Notes on an antibody Fv against elongation factor P hydroxylase

The target is elongation factor P hydroxylase from Pseudomonadota, possibly a single domain of it. Its site consists mostly of loops, bordered by helices and a short strand. Every structure and binding effect here is a model prediction, not an experimental finding.

Target sequence: MSAAGSVASTQDVSSPLCVKRVEAVFSRCFLARANTRLSGGYAEPLYLPAEKTGQMNVLRYREDFFASALHEVAHWCIAGSTRRLQTDFGYWYAPDGRNVAQQQAFENVEYKPQALEWFFARACGHNFRISADNLDGSAAGQGLNDAFELRVLVQAKHWCRVGLPPDGSLFFRALCREFGAEGSLNCLEFSLSSLK

Starting Fv: VH: QVQLQQSGAELSKPGASVKMSCKASGYTFTSHLMHWIKQRPGQGLEWIGYIDPKSGKTEYNQNFKDKATLTADKSSSTAYMELSSLTSEDSAVYYCARLNAIKAYWGQGTTLTVSS VL: DIQLTQSPSSLAVSAGDNVTMSCKSSQSLLNPRRGRNNLAWYQQKPGQSPKLLIYWGSKRYSGVPDRFTGSGSGTDFTLTISRVQVEDLAIYYCHQPTVRSTFGGGTKLEIK

Co-folded model of the target and the binder:
């Protein structure tokens, strides 16, 4: 039991060297099984299925940002195999094709990936924050943060009880091994105070 | 080069069934959805459905649920569409297409003529 | 399902004219996560398969002349063709490539 393990190793997880560790973990988990690589250095995130024989699917994250890498992997894990056949997972609106307000559509597609991203962040010793670059630019974004944070918290607590989705569980455990963190879901506590 | 090569023209009688094919090359067949689209003479494009070639999962336009059956053979990289209970309304050009938000590849089309 | 309504259904112009055609969606095509519009424009010349012209509402596909311009956002989209040429004779379709794909009814462009 590594219960005494300190998270005092607060290394700058935003550094290129740290995010390259996340890329390596992703490759160990998914290169062979999903023909997919995680790649940074881009102005904008994007998921691209391989265009031609001999190419790989590419999960792009923004620049060298550690949080962007974790965020995009979380989305990839939640999307599932059919949606991974489409650019950016098919740009989900509503699964049943119903018309919904843009605010509700955002919440519906983000709450599970951000809850999963929180687990990934814990595995890396990284402080999780609600992804602000998806919420910037309006007063509505501030109201979304309050209610949305609660929705994310409820989802994370749910997964502590029932377990993570399969690909998320695989990546979470691999991150824990790489970064020396406790992999047991029973030992994790989530609260709104830790989002500040 | 991504290519979608469709089977040749079909002449069928009302009440029969027809199965047409779409052979993919130049990419990993199981890495993209395959869509099917109908176009009657002088008419617009009508989406029939898609198949996920890896899992076999399908989605259909409601108008085609009792008309079209989509299948795929991973070993030959070939998608198939079967049309049943043919009527003259089924006379059209049928396309397979690999479509996503930023790229599109279309087959050359298969012309189906249904006549007595 | 998302419905796309194109207007006009047809138009005839002289070479060199500018033309504008509309596509209206029954629900917003703006991706709230990415800020991109999930709408494409296709050109179908007589006897040919459709060809992609514009994606994400306004981005020209590789090899498409800059006289083709896509604009609009949300539910209202426009394709503009400046200095129309004889080779632009075609039917133009808008398309939304979400899980359940939808095409507009088309706008037929004829050159006098």
């Amino acid at each position: 039991m590594s219960a005494a393990g300190s998270v005092a190793s607060t290394q700058d997880v935003s550094s290129p060297l740290c995010v390259k560790r996340v890329e390596a973990v992703f490759s160990r988990c998914f290169l062979a099984r999903a023909n997919t690589r995680l790649s940074g250095g881009y102005a904008e995130p994007l998921y691209l299925p391989a265009e031609k024989t001999g190419q790989m699917n590419v999960l792009r994250y923004r620049e060298d940002f550690f949080a962007s890498a974790l965020h995009e992997v979380a989305h990839w894990c939640i999307a599932g195999s059919t949606r991974r056949l489409q650019t950016d997972f098919g740009y989900w609106y509503a699964p049943d094709g119903r018309n919904v307000a843009q605010q509700q559509a955002f919440e519906n597609v983000e709450y599970k990936p951000q809850a999963l991203e929180w687990f990934f962040a814990r595995a890396c010793g990284h402080n999780f924050r609600i992804s602000a670059d998806n919420l910037d630019g309006s007063a509505a974004g501030q109201g979304l943060n309050d209610a949305f944070e609660l929705r994310v918290l409820v989802q994370a607590k749910h997964w502590c009880r029932v377990g993570l989705p399969p690909d998320g569980s695989l990546f979470f455990r691999a991150l824990c091994r790489e970064f020396g963190a406790e992999g047991s879901l029973n030992c994790l506590e989530f609260s709104l105070s830790s989002l500040k | 080069q991504v290519q979608l090569q469709q089977s040749g023209a079909e002449l069928s009688k009302p009440g029969a069934s027809v199965k047409m094919s779409c052979k993919a090359s130049g990419y990993t067949f199981t890495s993209h959805l395959m869509h099917w689209i109908k176009q009657r003479p002088g008419q617009g494009l009508e989406w029939i459905g898609y198949i996920d070639p890896k899992s076999g999962k399908t989605e259909y336009n409601q108008n085609f649920k009792d008309k079209a059956t989509l299948t795929a053979d991973k070993s030959s990289s070939t998608a198939y569409m079967e049309l049943s209970s043919l009527t003259s309304e089924d006379s059209a050009v049928y396309y397979c297409a690999r479509l996503n938000a930023i790229k599109a590849y279309w087959g050359q089309g298969t012309t189906l003529t249904v006549s007595s | 399902d998302i419905q796309l309504t194109q207007s006009p259904s047809s138009l005839a112009v002289s070479a060199g004219d500018n033309v504008t055609m509309s596509c209206k969606s029954s629900q917003s095509l703006l991706n709230p996560r990415r800020g991109r519009n999930n709408l494409a424009w296709y050109q179908q010349k007589p006897g040919q398969s459709p060809k992609l012209l514009i994606y994400w509402g306004s981005k020209r596909y590789s090899g498409v002349p800059d006289r083709f311009t896509g604009s609009g956002s949300g539910t209202d989209f426009t394709l503009t063709i400046s200095r129309v040429q004889v080779e632009d004779l075609a039917i133009y379709y808008c398309h939304q490539p979400t899980v359940r794909s939808t095409f507009g009814g088309g706008t037929k462009l004829e050159i006098k």

H: and L: mark the binder's heavy and light chains, each numbered sequentially, and unprefixed residues belong to the target. The heavy chain starts out against Pro49 to Thr53 and Thr82 to Thr87. The light chain's CDR-L1 covers Tyr91, Tyr93 and an acidic patch of Glu44, Glu72, Asp88 and Glu110. Each round modifies the template, the best design so far.

Round 1 looks at H:Ala101Ser/L:Arg36Lys/L:Val99Pro. The alanine rests on Thr87, the arginine forms salt bridges with Glu44 and Asp88, and the valine grazes Gln86 and Gly90. The predicted call is reduced binding. The Fv adopts a different pose, with the proline against Leu46 and Leu48 and neither the serine nor the lysine in steady contact. Proline may reshape CDR-L3, but the three effects cannot be separated.

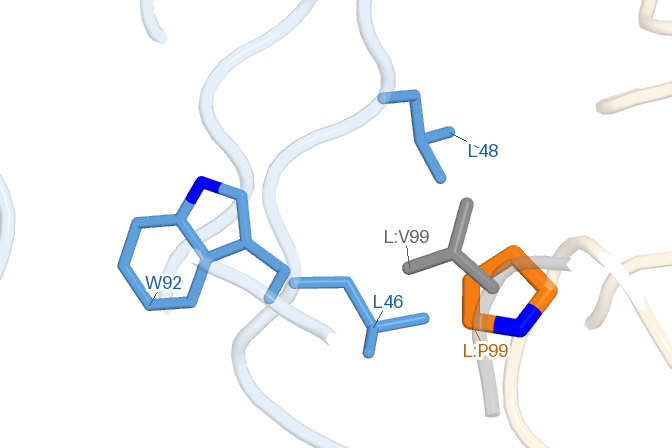
L:Val99Pro near Leu46, Leu48 and Trp92, with the old binder overlaid on the new pose, the old side chain gray, the new one orange and target residues blue. The close-ups each come from a single predicted structure, whose polar contacts are dashed; the description keeps to bonds found in a majority of the models.

Round 2 assesses H:Arg98Thr in CDR-H3, where the arginine holds Glu51 by a salt bridge and a hydrogen bond to its backbone. The variant is predicted to underperform the template badly. It has no reliable pose. Threonine is short and uncharged, so it probably cannot replace this anchor.

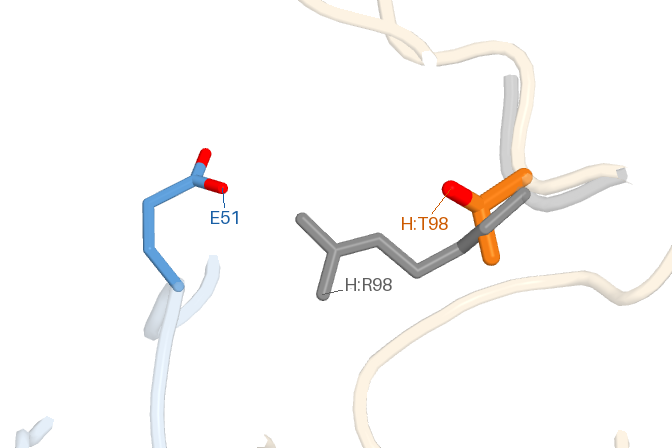
H:Arg98Thr beside Glu51, overlaid on the template's pose.

Round 3 takes L:Ser28Glu in CDR-L1. The serine hydrogen-bonds to Gln102 and, through its backbone, to Tyr93. Think of this as a neutral mutation for predicted binding, so the template stays. Glutamate keeps a bond to Gln102 and leans against it, while the Tyr93 bond goes, apparently an even trade.

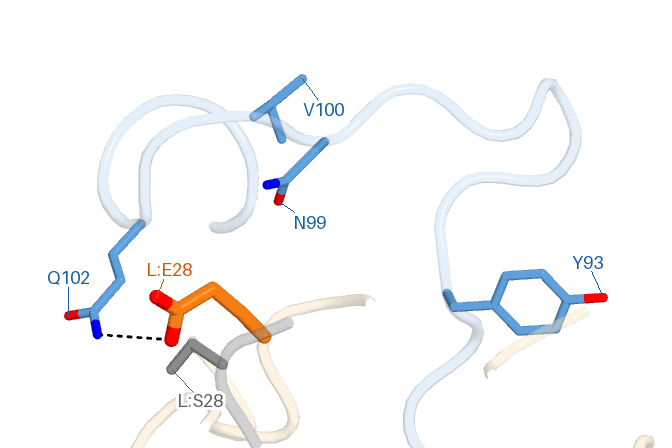
L:Ser28Glu with Tyr93, Asn99 and Gln102.

Round 4 is H:His32Lys/L:Leu30Ile/L:Arg34Gly. The histidine lies on Pro49 and bonds to the Ala50 backbone, while the leucine touches Gln102 and makes a backbone bond to Tyr93. The arginine covers Pro45 and pairs with Glu72 and Asp88. The computed verdict is destabilizing for binding. Lysine keeps the Ala50 bond and adds a salt bridge to Glu51, but isoleucine and glycine hardly reach the target, and heavy-chain bonds to Thr53 and Thr87 disappear. Removing a positive charge from the acidic patch plausibly contributes.

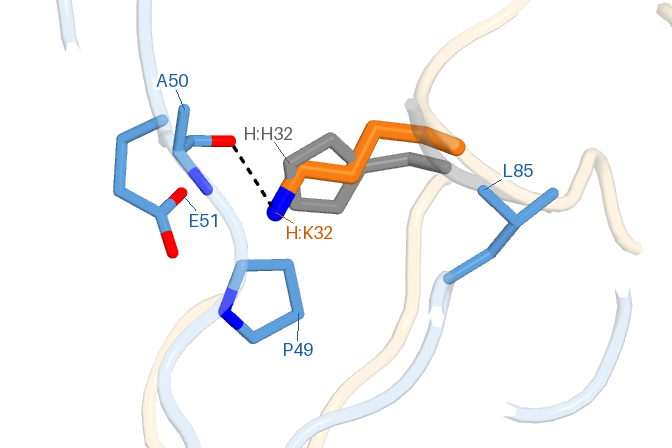
H:His32Lys with Pro49, Ala50 and Glu51.

Round 5 tries H:Asp52Met/L:Arg33Lys. The CDR-H2 aspartate hydrogen-bonds to Thr82 and touches Leu85, while the arginine pairs with Glu72 and Glu110 and bonds to His75. Predicted affinity comes out behind the template's. Methionine merely rests on Thr82. Lysine keeps Glu72 and reaches Tyr91 and Asn134, but loses Glu110 and the bond to His75. The missing polar contacts on either chain could account for the drop.

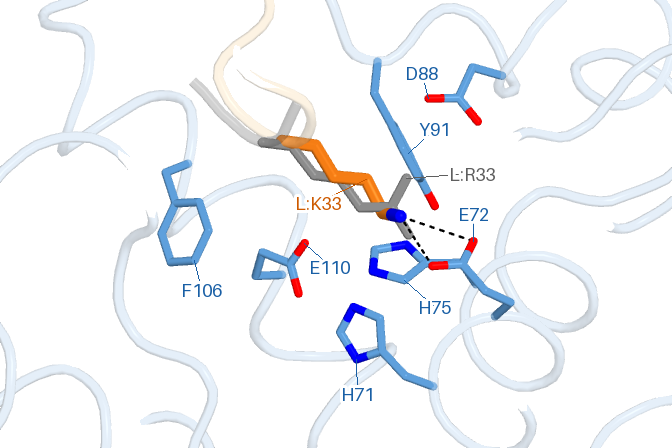
L:Arg33Lys among Glu72, His75, Tyr91 and Glu110.

Round 6 makes H:Tyr27Arg in CDR-H1, where the tyrosine lies against Lys52 and its backbone bonds to Thr53. Modelled binding trails the template's by a wide margin. No dependable pose emerges. Arginine would put a positive charge beside Lys52 and remove a ring that may also support the shape of CDR-H1.

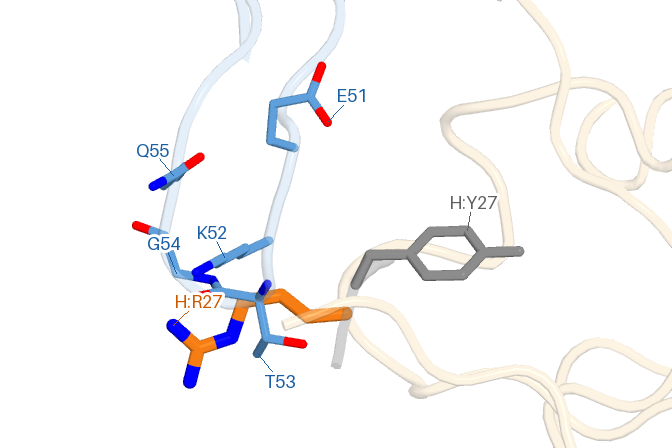
H:Tyr27Arg near Glu51, Lys52 and Thr53, overlaid on the template's pose.

Round 7 looks at L:Gly35Phe, at a CDR-L1 position with no steady target contact. The prediction is enhanced binding, and this becomes the template. Phenylalanine makes no steady contact either, so its own interactions do not explain the gain. Elsewhere, L:Pro32 reaches Val109, L:Arg33 pairs with Asp88, and H:Gly26 bonds further to Thr53. Replacing a flexible glycine may settle the loop.

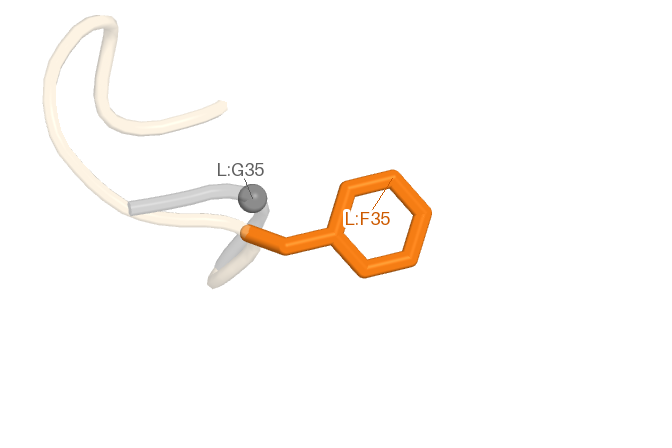
L:Gly35Phe, with no target residue close enough to draw.

Round 8 assesses L:Val99Met in CDR-L3. In the current template, the valine sits against Gln86 and bonds to it through its backbone. The variant is predicted to perform like the template and is not kept. Methionine stays on Gln86 and extends to Arg83, but the backbone bond is lost, as is an H:Gly26 bond to Thr53. The changes seem to cancel.

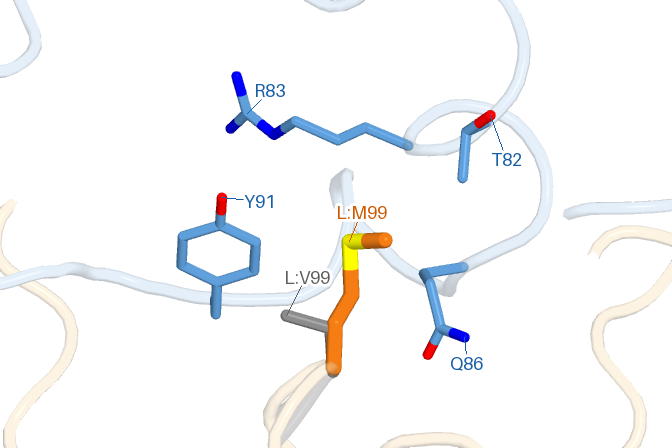
L:Val99Met with Thr82, Arg83 and Gln86.

Round 9 takes H:Thr30Ile/L:Gln27Asp/L:Thr98Val. The heavy-chain threonine brushes Leu85, the glutamine bonds to the Gly97 backbone and touches Asn99, and the light-chain threonine rests on Tyr91. Together they are a large downgrade to predicted binding. Isoleucine still only brushes Leu85, aspartate makes no steady contact, and valine shifts to Gly90. L:Val99 also loses its packing on Gln86. Aspartate may be too short to reach Gly97, though it is not tested alone.

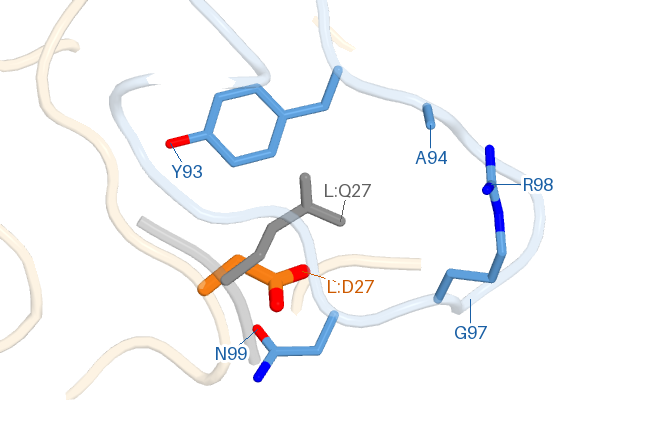
L:Gln27Asp near Tyr93, Gly97 and Asn99.

Round 10 is L:Arg36Lys/L:Val99Met/L:Arg100Asn. In the template, L:Arg36 pairs with Glu44, the valine contacts Gln86, and L:Arg100 skims Tyr93. The computed verdict is stabilizing for binding, and all three carry forward. Lysine preserves the Glu44 salt bridge, methionine spans Thr82, Arg83 and Gln86, and asparagine has no steady contact. L:Arg33 and L:Asn38 gain contacts with Tyr91, although L:Pro32 leaves it. Methionine alone is neutral, so the benefit presumably needs at least one of the other mutations. The lysine also appears in round 1, so it is evidently not harmful in every setting.

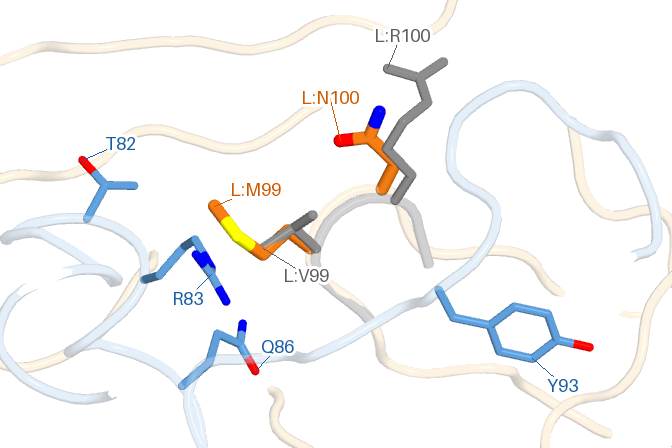
L:Val99Met/L:Arg100Asn with Thr82, Arg83, Gln86 and Tyr93.

Round 11 tries H:Tyr27Glu/H:His32Ser/H:Arg98Lys. Between them, the old residues grip the stretch from Pro49 to Thr53. Predicted affinity comes out far behind the template's. The model finds no trustworthy pose. Neither a lysine's charge at H:98 nor an acid near Lys52 rescues the combination, which suggests that side-chain shape matters here as well as charge.

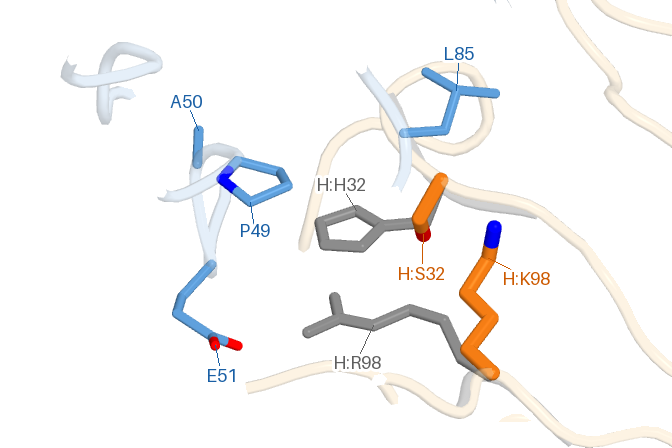
H:His32Ser/H:Arg98Lys near Pro49, Ala50 and Glu51, overlaid on the template's pose.

Round 12 makes H:Asn100Asp/L:Arg33Tyr. The asparagine hydrogen-bonds to Thr87. The arginine pairs with Glu72, Asp88 and Glu110, and touches His75, Tyr91 and Val109. Modelled binding surpasses the template's, and both mutations are kept. Aspartate bonds to the backbone of Thr87 as well as its side chain. Tyrosine gives up the salt bridges, but hydrogen-bonds to Glu72 and fits against His75 and Phe89. Nearby, L:Phe35 meets Phe106 and L:Pro32 touches Val109. Aromatic packing, a firmer hold on Thr87, or both may outweigh the lost charge pairs.

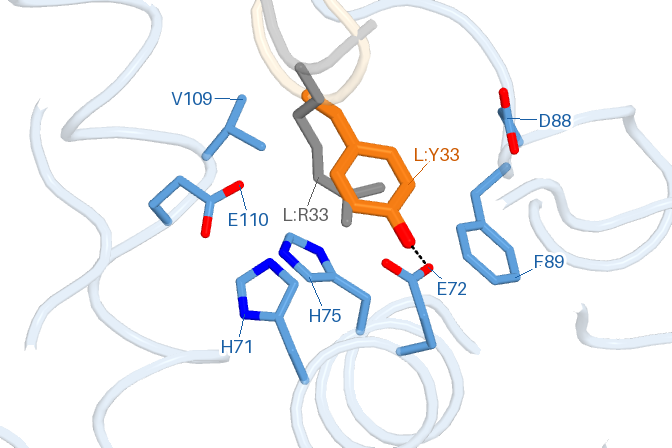
L:Arg33Tyr among Glu72, His75, Asp88 and Phe89.

Round 13 looks at H:Asp100Asn/L:Tyr33Arg/L:Asn100Lys. This reverses the previous pair, which contact Thr87, Glu72, His75 and Phe89, and changes a CDR-L3 residue that has no steady contact. The predicted call is reduced binding. Arginine recovers its salt bridges, but the Thr87 backbone bond goes and L:Phe35 leaves Phe106. Lysine makes no steady contact. This supports the reading of round 12 without separating its two mutations.

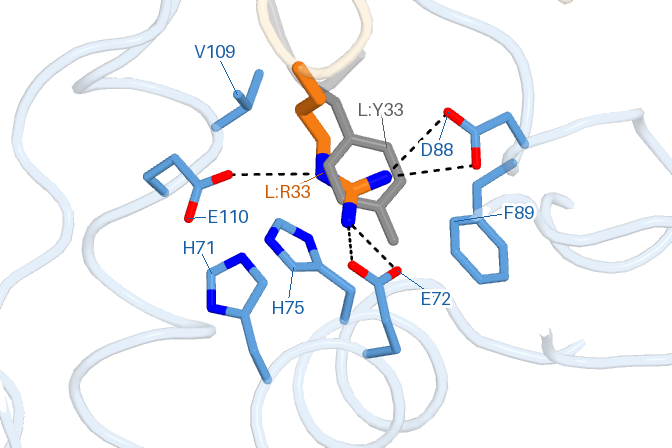
L:Tyr33Arg with Glu72, His75, Asp88 and Glu110.

Round 14 assesses H:Arg98Asn/L:Asn31Trp/L:Tyr33Gln. The arginine holds Glu51, the asparagine rests on Tyr91, and the tyrosine contacts Glu72, His75 and Phe89. The variant is predicted to underperform the template by far. The pose shifts, leaving tryptophan against Phe89 and Trp92, glutamine only grazing Trp92, and H:Asn98 without steady contact. CDR-H1 also loses contacts with Lys52 and Thr53. Loss of the Glu51 anchor is a likely contributor, in line with round 2.

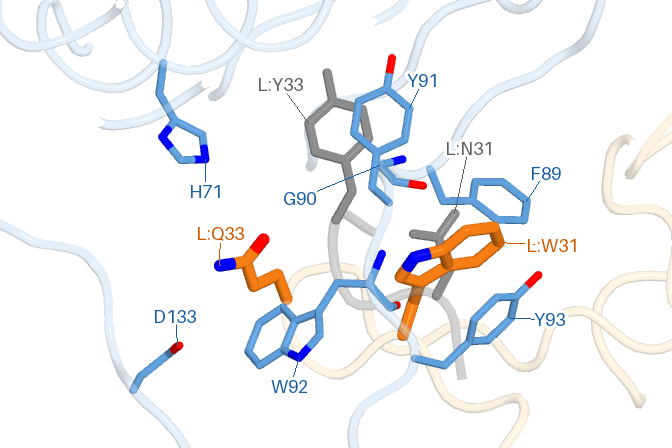
L:Tyr33Gln/L:Asn31Trp near Phe89, Tyr91 and Trp92, with the old binder overlaid on the new pose.

The best design is the round 12 template, which carries H:Asn100Asp/L:Arg33Tyr/L:Gly35Phe/L:Arg36Lys/L:Val99Met/L:Arg100Asn. It is predicted to bind far better than the starting Fv, with a confidently modelled interface.

Final Fv: VH: QVQLQQSGAELSKPGASVKMSCKASGYTFTSHLMHWIKQRPGQGLEWIGYIDPKSGKTEYNQNFKDKATLTADKSSSTAYMELSSLTSEDSAVYYCARLDAIKAYWGQGTTLTVSS VL: DIQLTQSPSSLAVSAGDNVTMSCKSSQSLLNPYRFKNNLAWYQQKPGQSPKLLIYWGSKRYSGVPDRFTGSGSGTDFTLTISRVQVEDLAIYYCHQPTMNSTFGGGTKLEIK

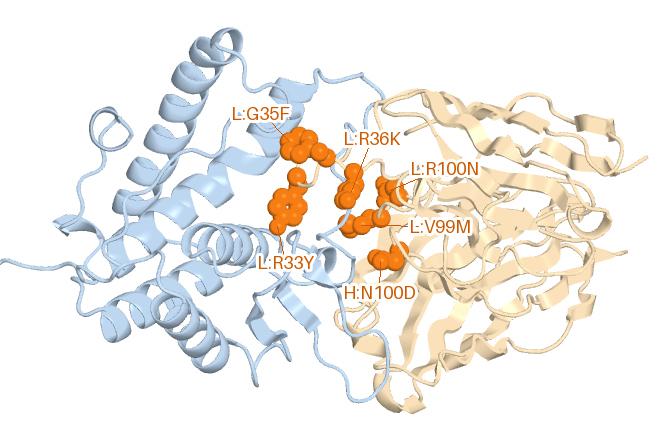
The whole final complex, with the target pale blue, the binder pale orange and the side chains that differ from the start as orange spheres.

On the heavy chain, the predictions favor arginine at H:98 for Glu51 and tyrosine at H:27 against Lys52, each very costly to replace even alone. Mostly on evidence from combined mutations, they also favor histidine at H:32 by Pro49, and short hydrogen-bond acceptors, the aspartates at H:52 and H:100, for Thr82 and Thr87.

On the light chain, they favor a CDR-L1 that mixes rings with positive charges. Tyrosine at L:33 serves Glu72, His75 and Phe89, while phenylalanine at L:35 ends up against Phe106, Asn134 and Leu135. Arginine at L:34 answers Glu72 and Asp88, and lysine at L:36 answers Glu44. L:28 tolerates serine or glutamate, and L:99 valine or methionine. The predictions disfavor loosening the grip on Pro49 to Thr53, as well as combinations that shorten L:Gln27 or strip away L:Arg34. They also caution against judging by salt bridges alone, since the favored design gives some up.